The target was a DUF4279 domain-containing protein from Bacillales, possibly a single domain of it, with the sequence: MSLASYIGCNVEIPLTDPDSNDVIVFGPCFSDESMLEIVQDYQFQTNYTYEVSTNWGIELVEWQNVKEKKEAKEKLLTLCKIMESYLEDGDYFELFSCWVGDEDKERVGELNLKINHFNIDELCIPERTLVRIEK

Its site consisted largely of loops, with acidic side chains set among hydrophobic ones. The starting design was a 94-residue minibinder: VKIDKEKVKEALEYLNAYTRYDLEKIEDKKEAKRFDRAAKAAEAFANLVLKGRKNSKKNKERIIKGLKILLERYKDDEEFYDALSSLLKLAENS

Predicted starting complex, target first:
Amino acid sequence: MSLASYIGCNVEIPLTDPDSNDVIVFGPCFSDESMLEIVQDYQFQTNYTYEVSTNWGIELVEWQNVKEKKEAKEKLLTLCKIMESYLEDGDYFELFSCWVGDEDKERVGELNLKINHFNIDELCIPERTLVRIEK
Amino acid sequence: VKIDKEKVKEALEYLNAYTRYDLEKIEDKKEAKRFDRAAKAAEAFANLVLKGRKNSKKNKERIIKGLKILLERYKDDEEFYDALSSLLKLAENS
């Protein structure tokens, strides 16, 4: 069972080379464009949807081991840095992570963040949490 | 409809039970990445089939390639191989 991460935003982002080894990519990655349509329809209010994980999604929970937490924190911080370069002030993006197959399930939580104004070590972002991240 | 949903669910059960576990046993990083991508593509495709949704035509070849990698890896597991073969037939007709 695989954890996927998706973003929604109102800016168009160039797709990443499928062979990229980057920490964050913009795809589909292992999901399908049809899955992106589902996520957009059920979870997001923005116009463009991308998958941003190649091997495992972004989840921050207390029961993760040290390595898992470090990897997820690196992914979230890298994603925010990249999105800051694309977004205008006051714009935002949406982040939603779920088990593959749960893209159309009711979200279990919502969170609002502002780029560069959150403590990464205090965040809790379980699966099926809609995270709005504002510039 | 000619889709055997029970066989698709069976494939998902095997994918969920074995592939992450078997990924950890692959020492070559390039081979591990190739296997991981194949397993995840099959998982995503099986989920689309169960939801009654069509896969993107531009992903058809990626899904087929991934399923063939898995079929070779699991050729000695008769039940898993049979389930993957059913998925491959569906992907080829998608």

All structures and changes in binding described here came from computation, and none was checked by experiment.

In the starting model, the binder's first helix lay against target Met1 and Trp56. Its second helix ran from target Pro18 and Ser20, past Phe30 and Ser2, to Val100 and Asp104. The following loop and third helix covered the target stretch from Ser31 to Ile38.

The first round put aspartate in place of Asn16 and lysine in place of Arg53, Ser56 and Asn59, for a large predicted loss. Asn16 had hydrogen-bonded to the backbone of target Met1, Arg53 had rested on target Ile38, and Ser56 and Asn59 had engaged target Asp32 and Glu33. Lysines might seem suited to that acidic pair, but their length may have spoiled close hydrogen bonding. No reliable pose emerged to test this.

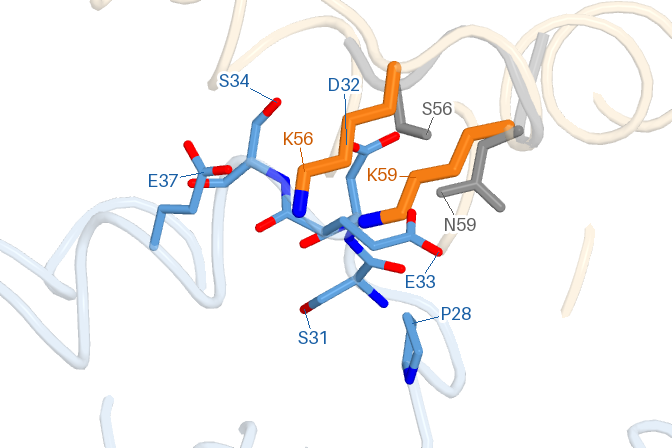
Lysine in place of Ser56 and Asn59, overlaid on the earlier pose near target Asp32 and Glu33, with old side chains gray, new ones orange and target residues blue. Dashes in these pictures mark polar contacts in a single prediction; the text goes by what most predictions agree on, which may be fewer bonds.

Valine in place of Ala41 and leucine in place of Lys51 were strongly disfavored by the calculation. Ala41 had only grazed target Phe30, whereas Lys51 had bonded to the backbone of target Gly101 and formed a salt bridge with target Asp104. Leucine could supply neither polar contact, although the complex was too uncertain to blame either swap.

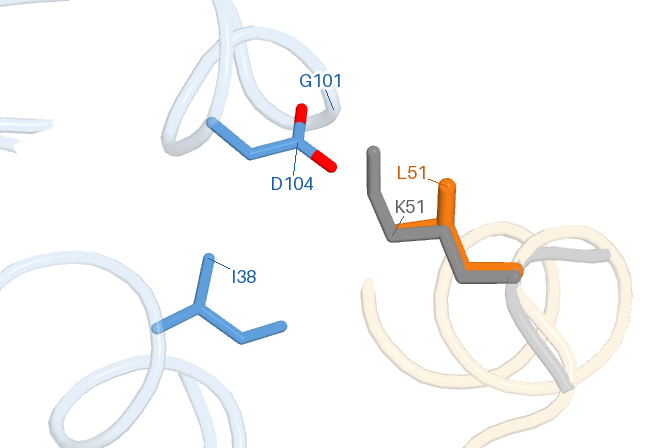
Leucine in place of Lys51, overlaid near target Gly101 and Asp104.

Round three combined aspartate in place of Asn16, phenylalanine in place of Leu48, and lysine in place of Ser56 and Asn59. Predicted affinity was far lower, and the binder could not be placed with confidence. Leu48 had nestled against target Asp32, Ser34 and Met35, where a ring might have been too bulky. The three swaps shared with round one were also plausible causes.

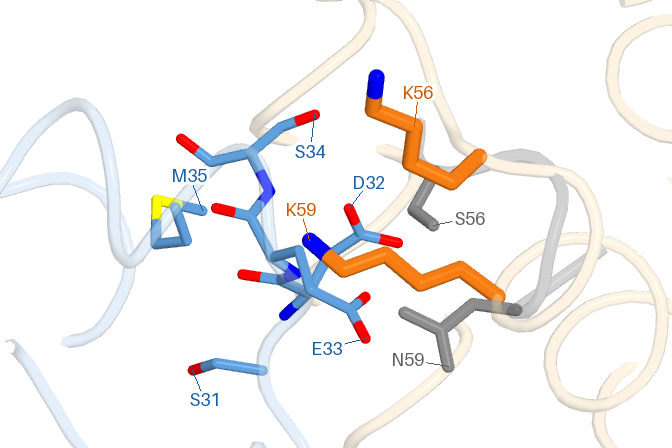
Lysine in place of Ser56 and Asn59, overlaid near target Asp32, Glu33 and Ser34.

Arginine in place of Lys33, with glutamine in place of Arg37, gave a predicted gain. Lys33 had hydrogen-bonded to target Ser20 and Asn21. Arg33 reached the backbones of target Ser20 and Pro18, the latter formerly held by Arg37, and also contacted target Thr54 and Asn55. Gln37 settled against target Phe30. Arginine's branched tip, rich in hydrogen-bond donors, may have let one residue hold this loop. Although binder Lys40 lost target Asn55, binder Asp36 now leaned on it. This variant became the current lead.

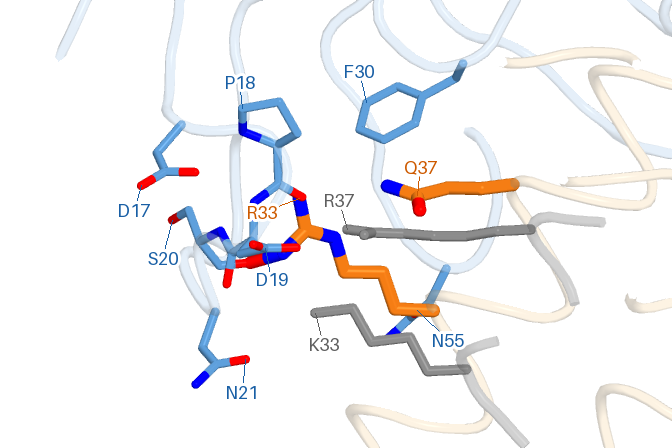
Arginine in place of Lys33 and glutamine in place of Arg37, with target Pro18, Ser20 and Phe30.

With leucine in place of Arg53 and glycine in place of Lys58, the next variant was far inferior by the score. In the current lead these residues only brushed target Ile38 and Glu33, respectively, so lost contacts did not explain the result. Glycine may have loosened the third helix, but there was no dependable pose to inspect.

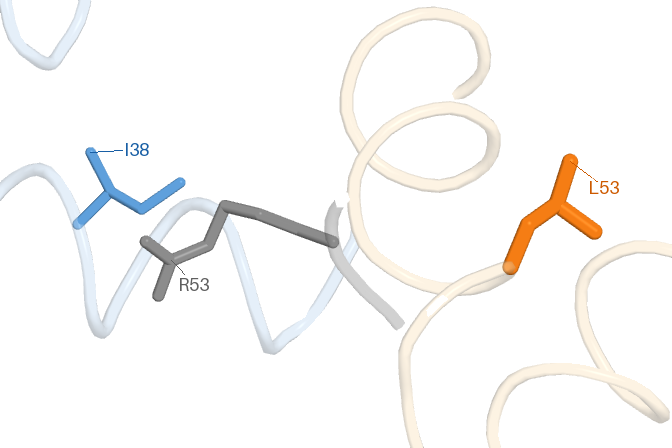
Leucine in place of Arg53, overlaid near target Ile38.

Round six introduced asparagine in place of Gln37, lysine in place of Glu43, glutamine in place of binder Asn55 and alanine in place of Arg62. The set was predicted to be highly deleterious, and its placement was unresolved. Glu43 had hydrogen-bonded to target Ser2 while lying against target Met1 and Val100, and Arg62 had bonded to the target backbone at Phe30 and Ser31. Reversing one charge and truncating the other side chain could have removed both footholds.

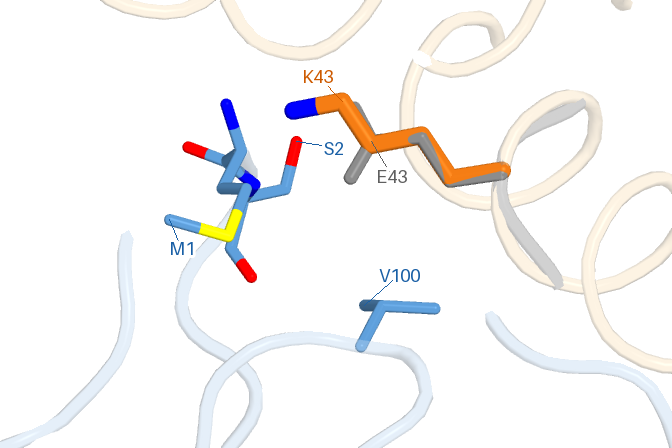
Lysine in place of Glu43, overlaid near target Met1, Ser2 and Val100.

Aspartate in place of Glu13 and serine in place of Asn59 were favored by the calculation. Position 13 had no persistent target contact before or after. Ser59 kept the hydrogen bond to target Asp32 but no longer lay against target Glu33, and binder Asn16 and Arg62 gave up bonds to the target backbone. A smaller polar residue may have fitted more easily, though the contacts did not clearly explain the gain. Both swaps entered the current lead.

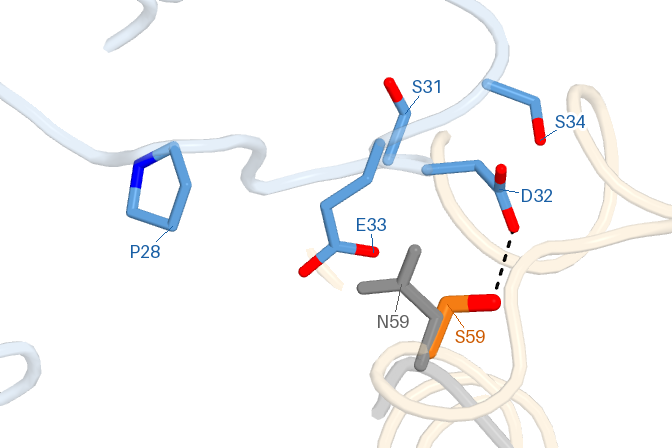
Serine in place of Asn59, with target Asp32 and Glu33.

Round eight tried asparagine in place of both Lys30 and Asp36, glutamate in place of Ala41 and glutamine in place of Arg62. A large predicted loss followed, with no trustworthy pose. Arg62 had by now formed a salt bridge with target Glu33, which glutamine could not retain. Ala41 had sat beside target Phe30 and Ser31, where glutamate might have added unwelcome bulk and charge.

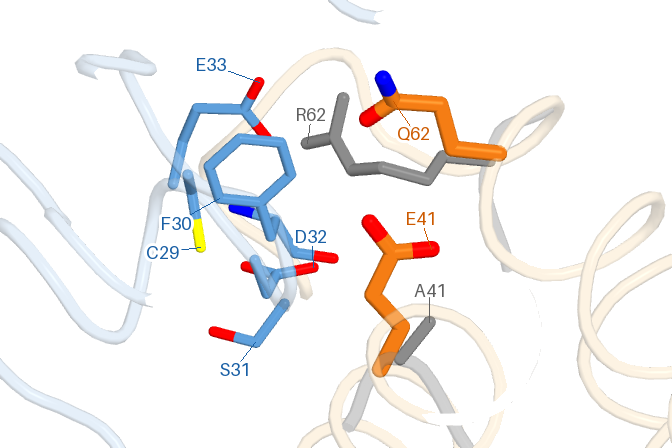
Glutamine in place of Arg62 and glutamate in place of Ala41, overlaid near target Phe30 and Glu33.

Next came aspartate in place of Asn16, lysine in place of Arg33, asparagine in place of Asp36 and tyrosine in place of Lys54, and predicted affinity was much lower. Arg33 had been bonding to the backbones of target Ser20 and Asp22, a span lysine might have covered poorly. Asn16 and Lys54 had used their own backbones to bond with target Met1 and Ser34, so those swaps were harder to interpret, especially as the new geometry was uncertain.

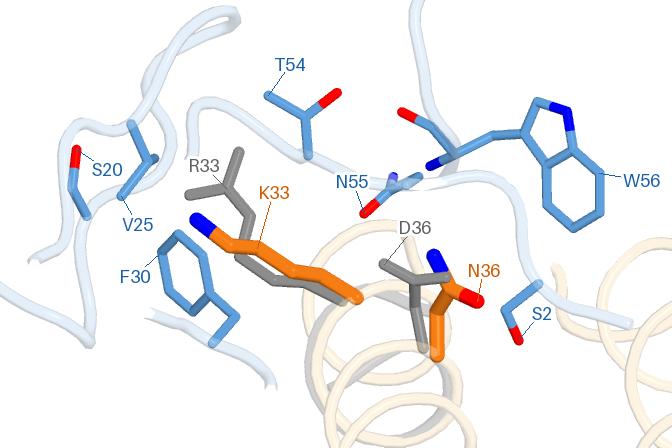
Lysine in place of Arg33 and asparagine in place of Asp36, overlaid near target Ser20 and Asn55.

Round ten placed tyrosine in place of Arg33, isoleucine in place of Asp36, and phenylalanine in place of Gln37 and Arg53. The calculation strongly disfavored it and found no convincing arrangement. Target Val25, Phe30 and Ile38 offered hydrophobic partners at binder positions 33, 37 and 53, but rigid rings may have fitted worse than flexible polar chains, and tyrosine could hardly reproduce arginine's hydrogen bonding.

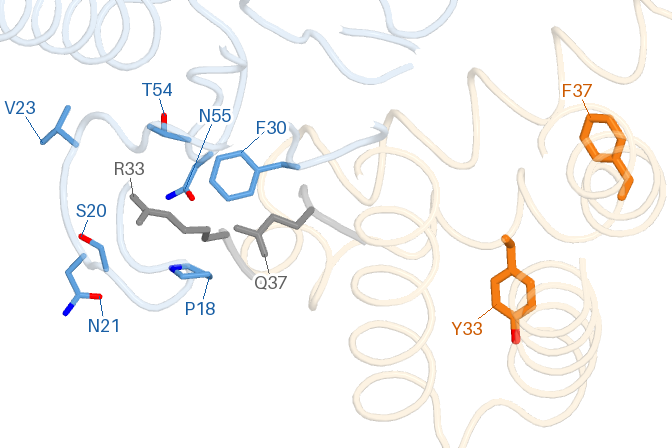
Tyrosine in place of Arg33 and phenylalanine in place of Gln37, overlaid near target Ser20 and Phe30.

Arginine in place of Asp36 and glutamine in place of Arg62 were far inferior by the score. Arg36 still lay against target Asn55. Gln62 kept the bond to the backbone of target Cys29 but lost the packing with target Phe30 and the salt bridge to target Glu33. Binder Leu23 also left target Trp56. These losses apparently outweighed a new salt bridge from binder Lys40 to target Glu51, though neither swap was tested alone.

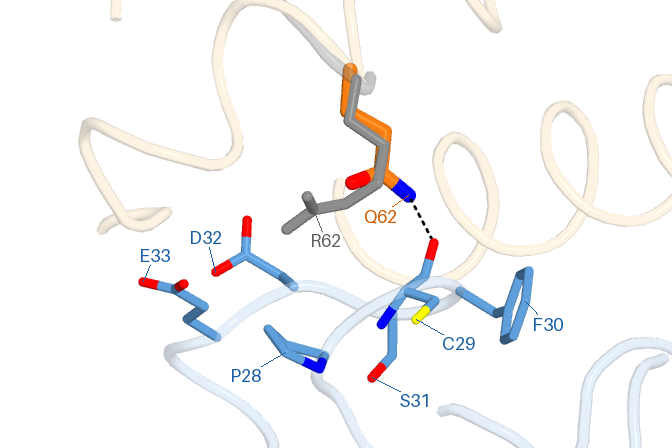
Glutamine in place of Arg62, with target Cys29, Phe30 and Glu33.

In round twelve, asparagine in place of Ala32 and arginine in place of Lys40 lowered predicted affinity. Position 32 lost its faint contact with target Asn55. Arg40 stayed against target Ser2 and reached target Phe30, but lacked lysine's bond to the backbone of target Leu3. Despite some new contacts elsewhere, binder Arg20 lost its salt bridge to target Glu68, and binder Leu23 left target Trp56. The broader arginine tip may have disturbed the fit.

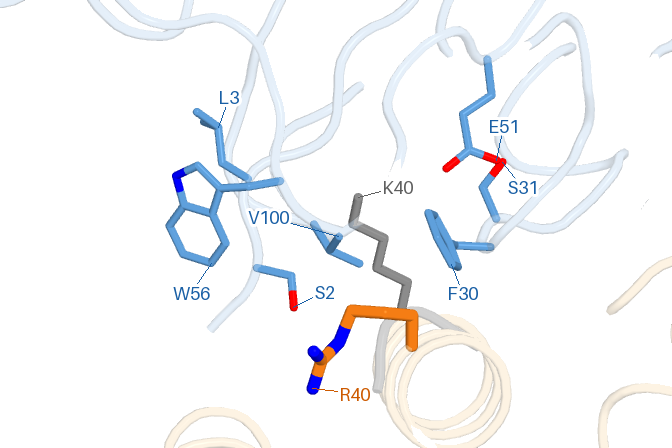
Arginine in place of Lys40, with target Ser2, Leu3 and Phe30.

Tyrosine in place of Gln37, glutamine in place of Lys40, histidine in place of Lys51 and lysine in place of Ser59 were predicted to be severely deleterious. The original residues had contacted target Phe30, Leu3, Asp104 and Asp32, respectively. No credible pose remained, perhaps because so much of the interface was disturbed at once.

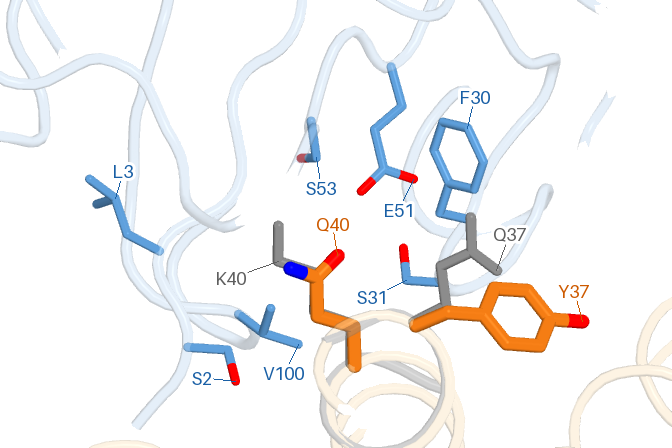
Glutamine in place of Lys40 and tyrosine in place of Gln37, overlaid near target Leu3 and Phe30.

Round fourteen, with glutamate in place of Thr19 and isoleucine in place of Asp36, produced a large predicted loss. Glu19 hydrogen-bonded to target Ser2, which threonine had only skimmed, but Ile36 kept little of aspartate's contact with target Asn55. Binder Arg20 also lost target Trp56 and Glu68. The added contacts, including a salt bridge from binder Arg53 to target Asp104, seemingly could not compensate.

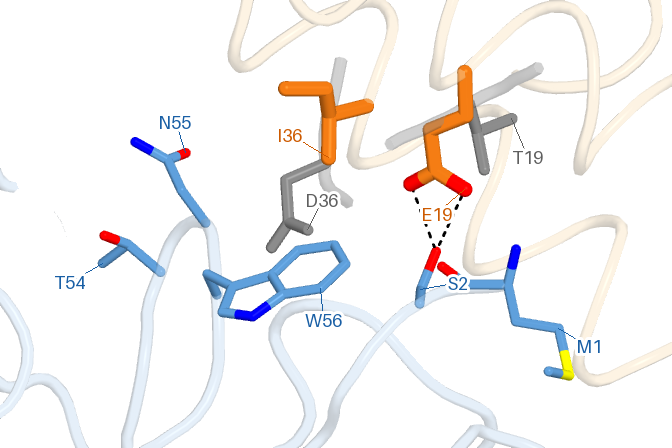
Glutamate in place of Thr19 and isoleucine in place of Asp36, with target Ser2 and Asn55.

Aspartate in place of Glu24, phenylalanine in place of Arg33, lysine in place of Glu43 and valine in place of Ala44 were heavily disfavored by the calculation. Asp24 escaped the like charge of target Glu68, but the binder shifted. Phe33 could not hydrogen-bond to the target loop around Ser20, Lys43 kept a bond to target Ser2 without glutamate's packing, and Val44 only grazed target Ser31 and Met35, where alanine had fitted closely. Any relief of repulsion was probably overwhelmed.

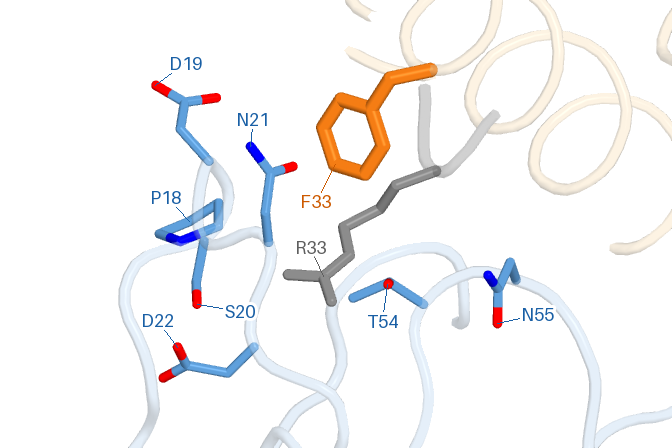
Phenylalanine in place of Arg33, with target Pro18, Ser20 and Asp22.

Round sixteen brought histidine in place of Asn47, serine in place of binder Asn55, threonine in place of Ile63 and isoleucine in place of Leu67. Together they were predicted to be beneficial. His47 preserved the bond to the backbone of target Val100 and lay against that residue as well as target Gly101. Ser55 turned a marginal contact with target Asp32 into a hydrogen bond, while binder Ser59 switched its bonding to target Glu33. Neither Thr63 nor Ile67 contacted the target steadily. The ring and rearranged bonds plausibly helped, though no swap was isolated, and all four joined the current lead.

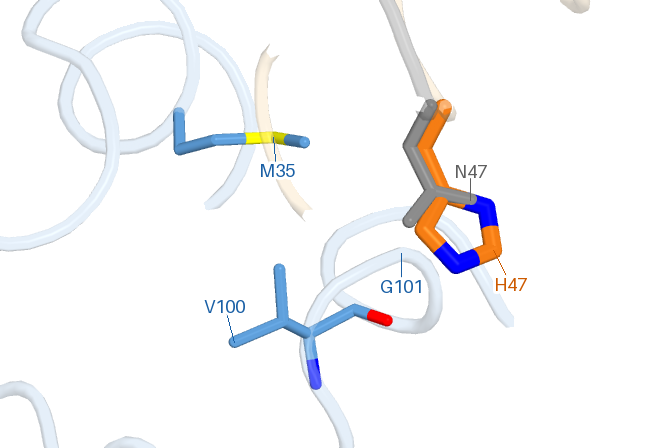
Histidine in place of Asn47, with target Val100 and Gly101.

That design was the best overall, with predicted affinity far higher than at the start. It carried Asp13, Arg33, Gln37, His47, Ser55, Ser59, Thr63 and Ile67: VKIDKEKVKEALDYLNAYTRYDLEKIEDKKEARRFDQAAKAAEAFAHLVLKGRKSSKKSKERTIKGIKILLERYKDDEEFYDALSSLLKLAENS

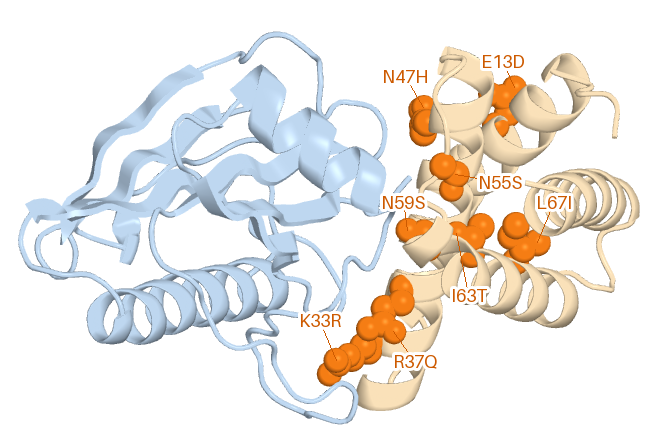
The final complex, with the target pale blue, the binder pale orange and side chains that differ from the start as orange spheres.

The predictions favored a binder whose second helix hydrogen-bonded to exposed target backbone, using arginine at 33, lysine at 40, glutamate at 43 and histidine at 47. Between and beside these, binder Asp36, Gln37, a small Ala44 and an aliphatic Leu48 supplied close packing, while binder Asn16, Arg20 and Leu23 covered target Met1 and Trp56. The target's acidic residues were best met in two ways: short serines at binder positions 55, 56 and 59 beside target Asp32 and Glu33, and long cations, with binder Arg62 reaching target Glu33 and binder Lys51 and Arg53 reaching target Asp104.

The predictions disfavored binders with lysine at 43, 56 or 59, aspartate at 16, aromatic rings at 33 or 37, or replacements for Asp36, Lys40, Lys51, Arg53 or Arg62. Because every round combined swaps, these preferences remained inferences about individual positions.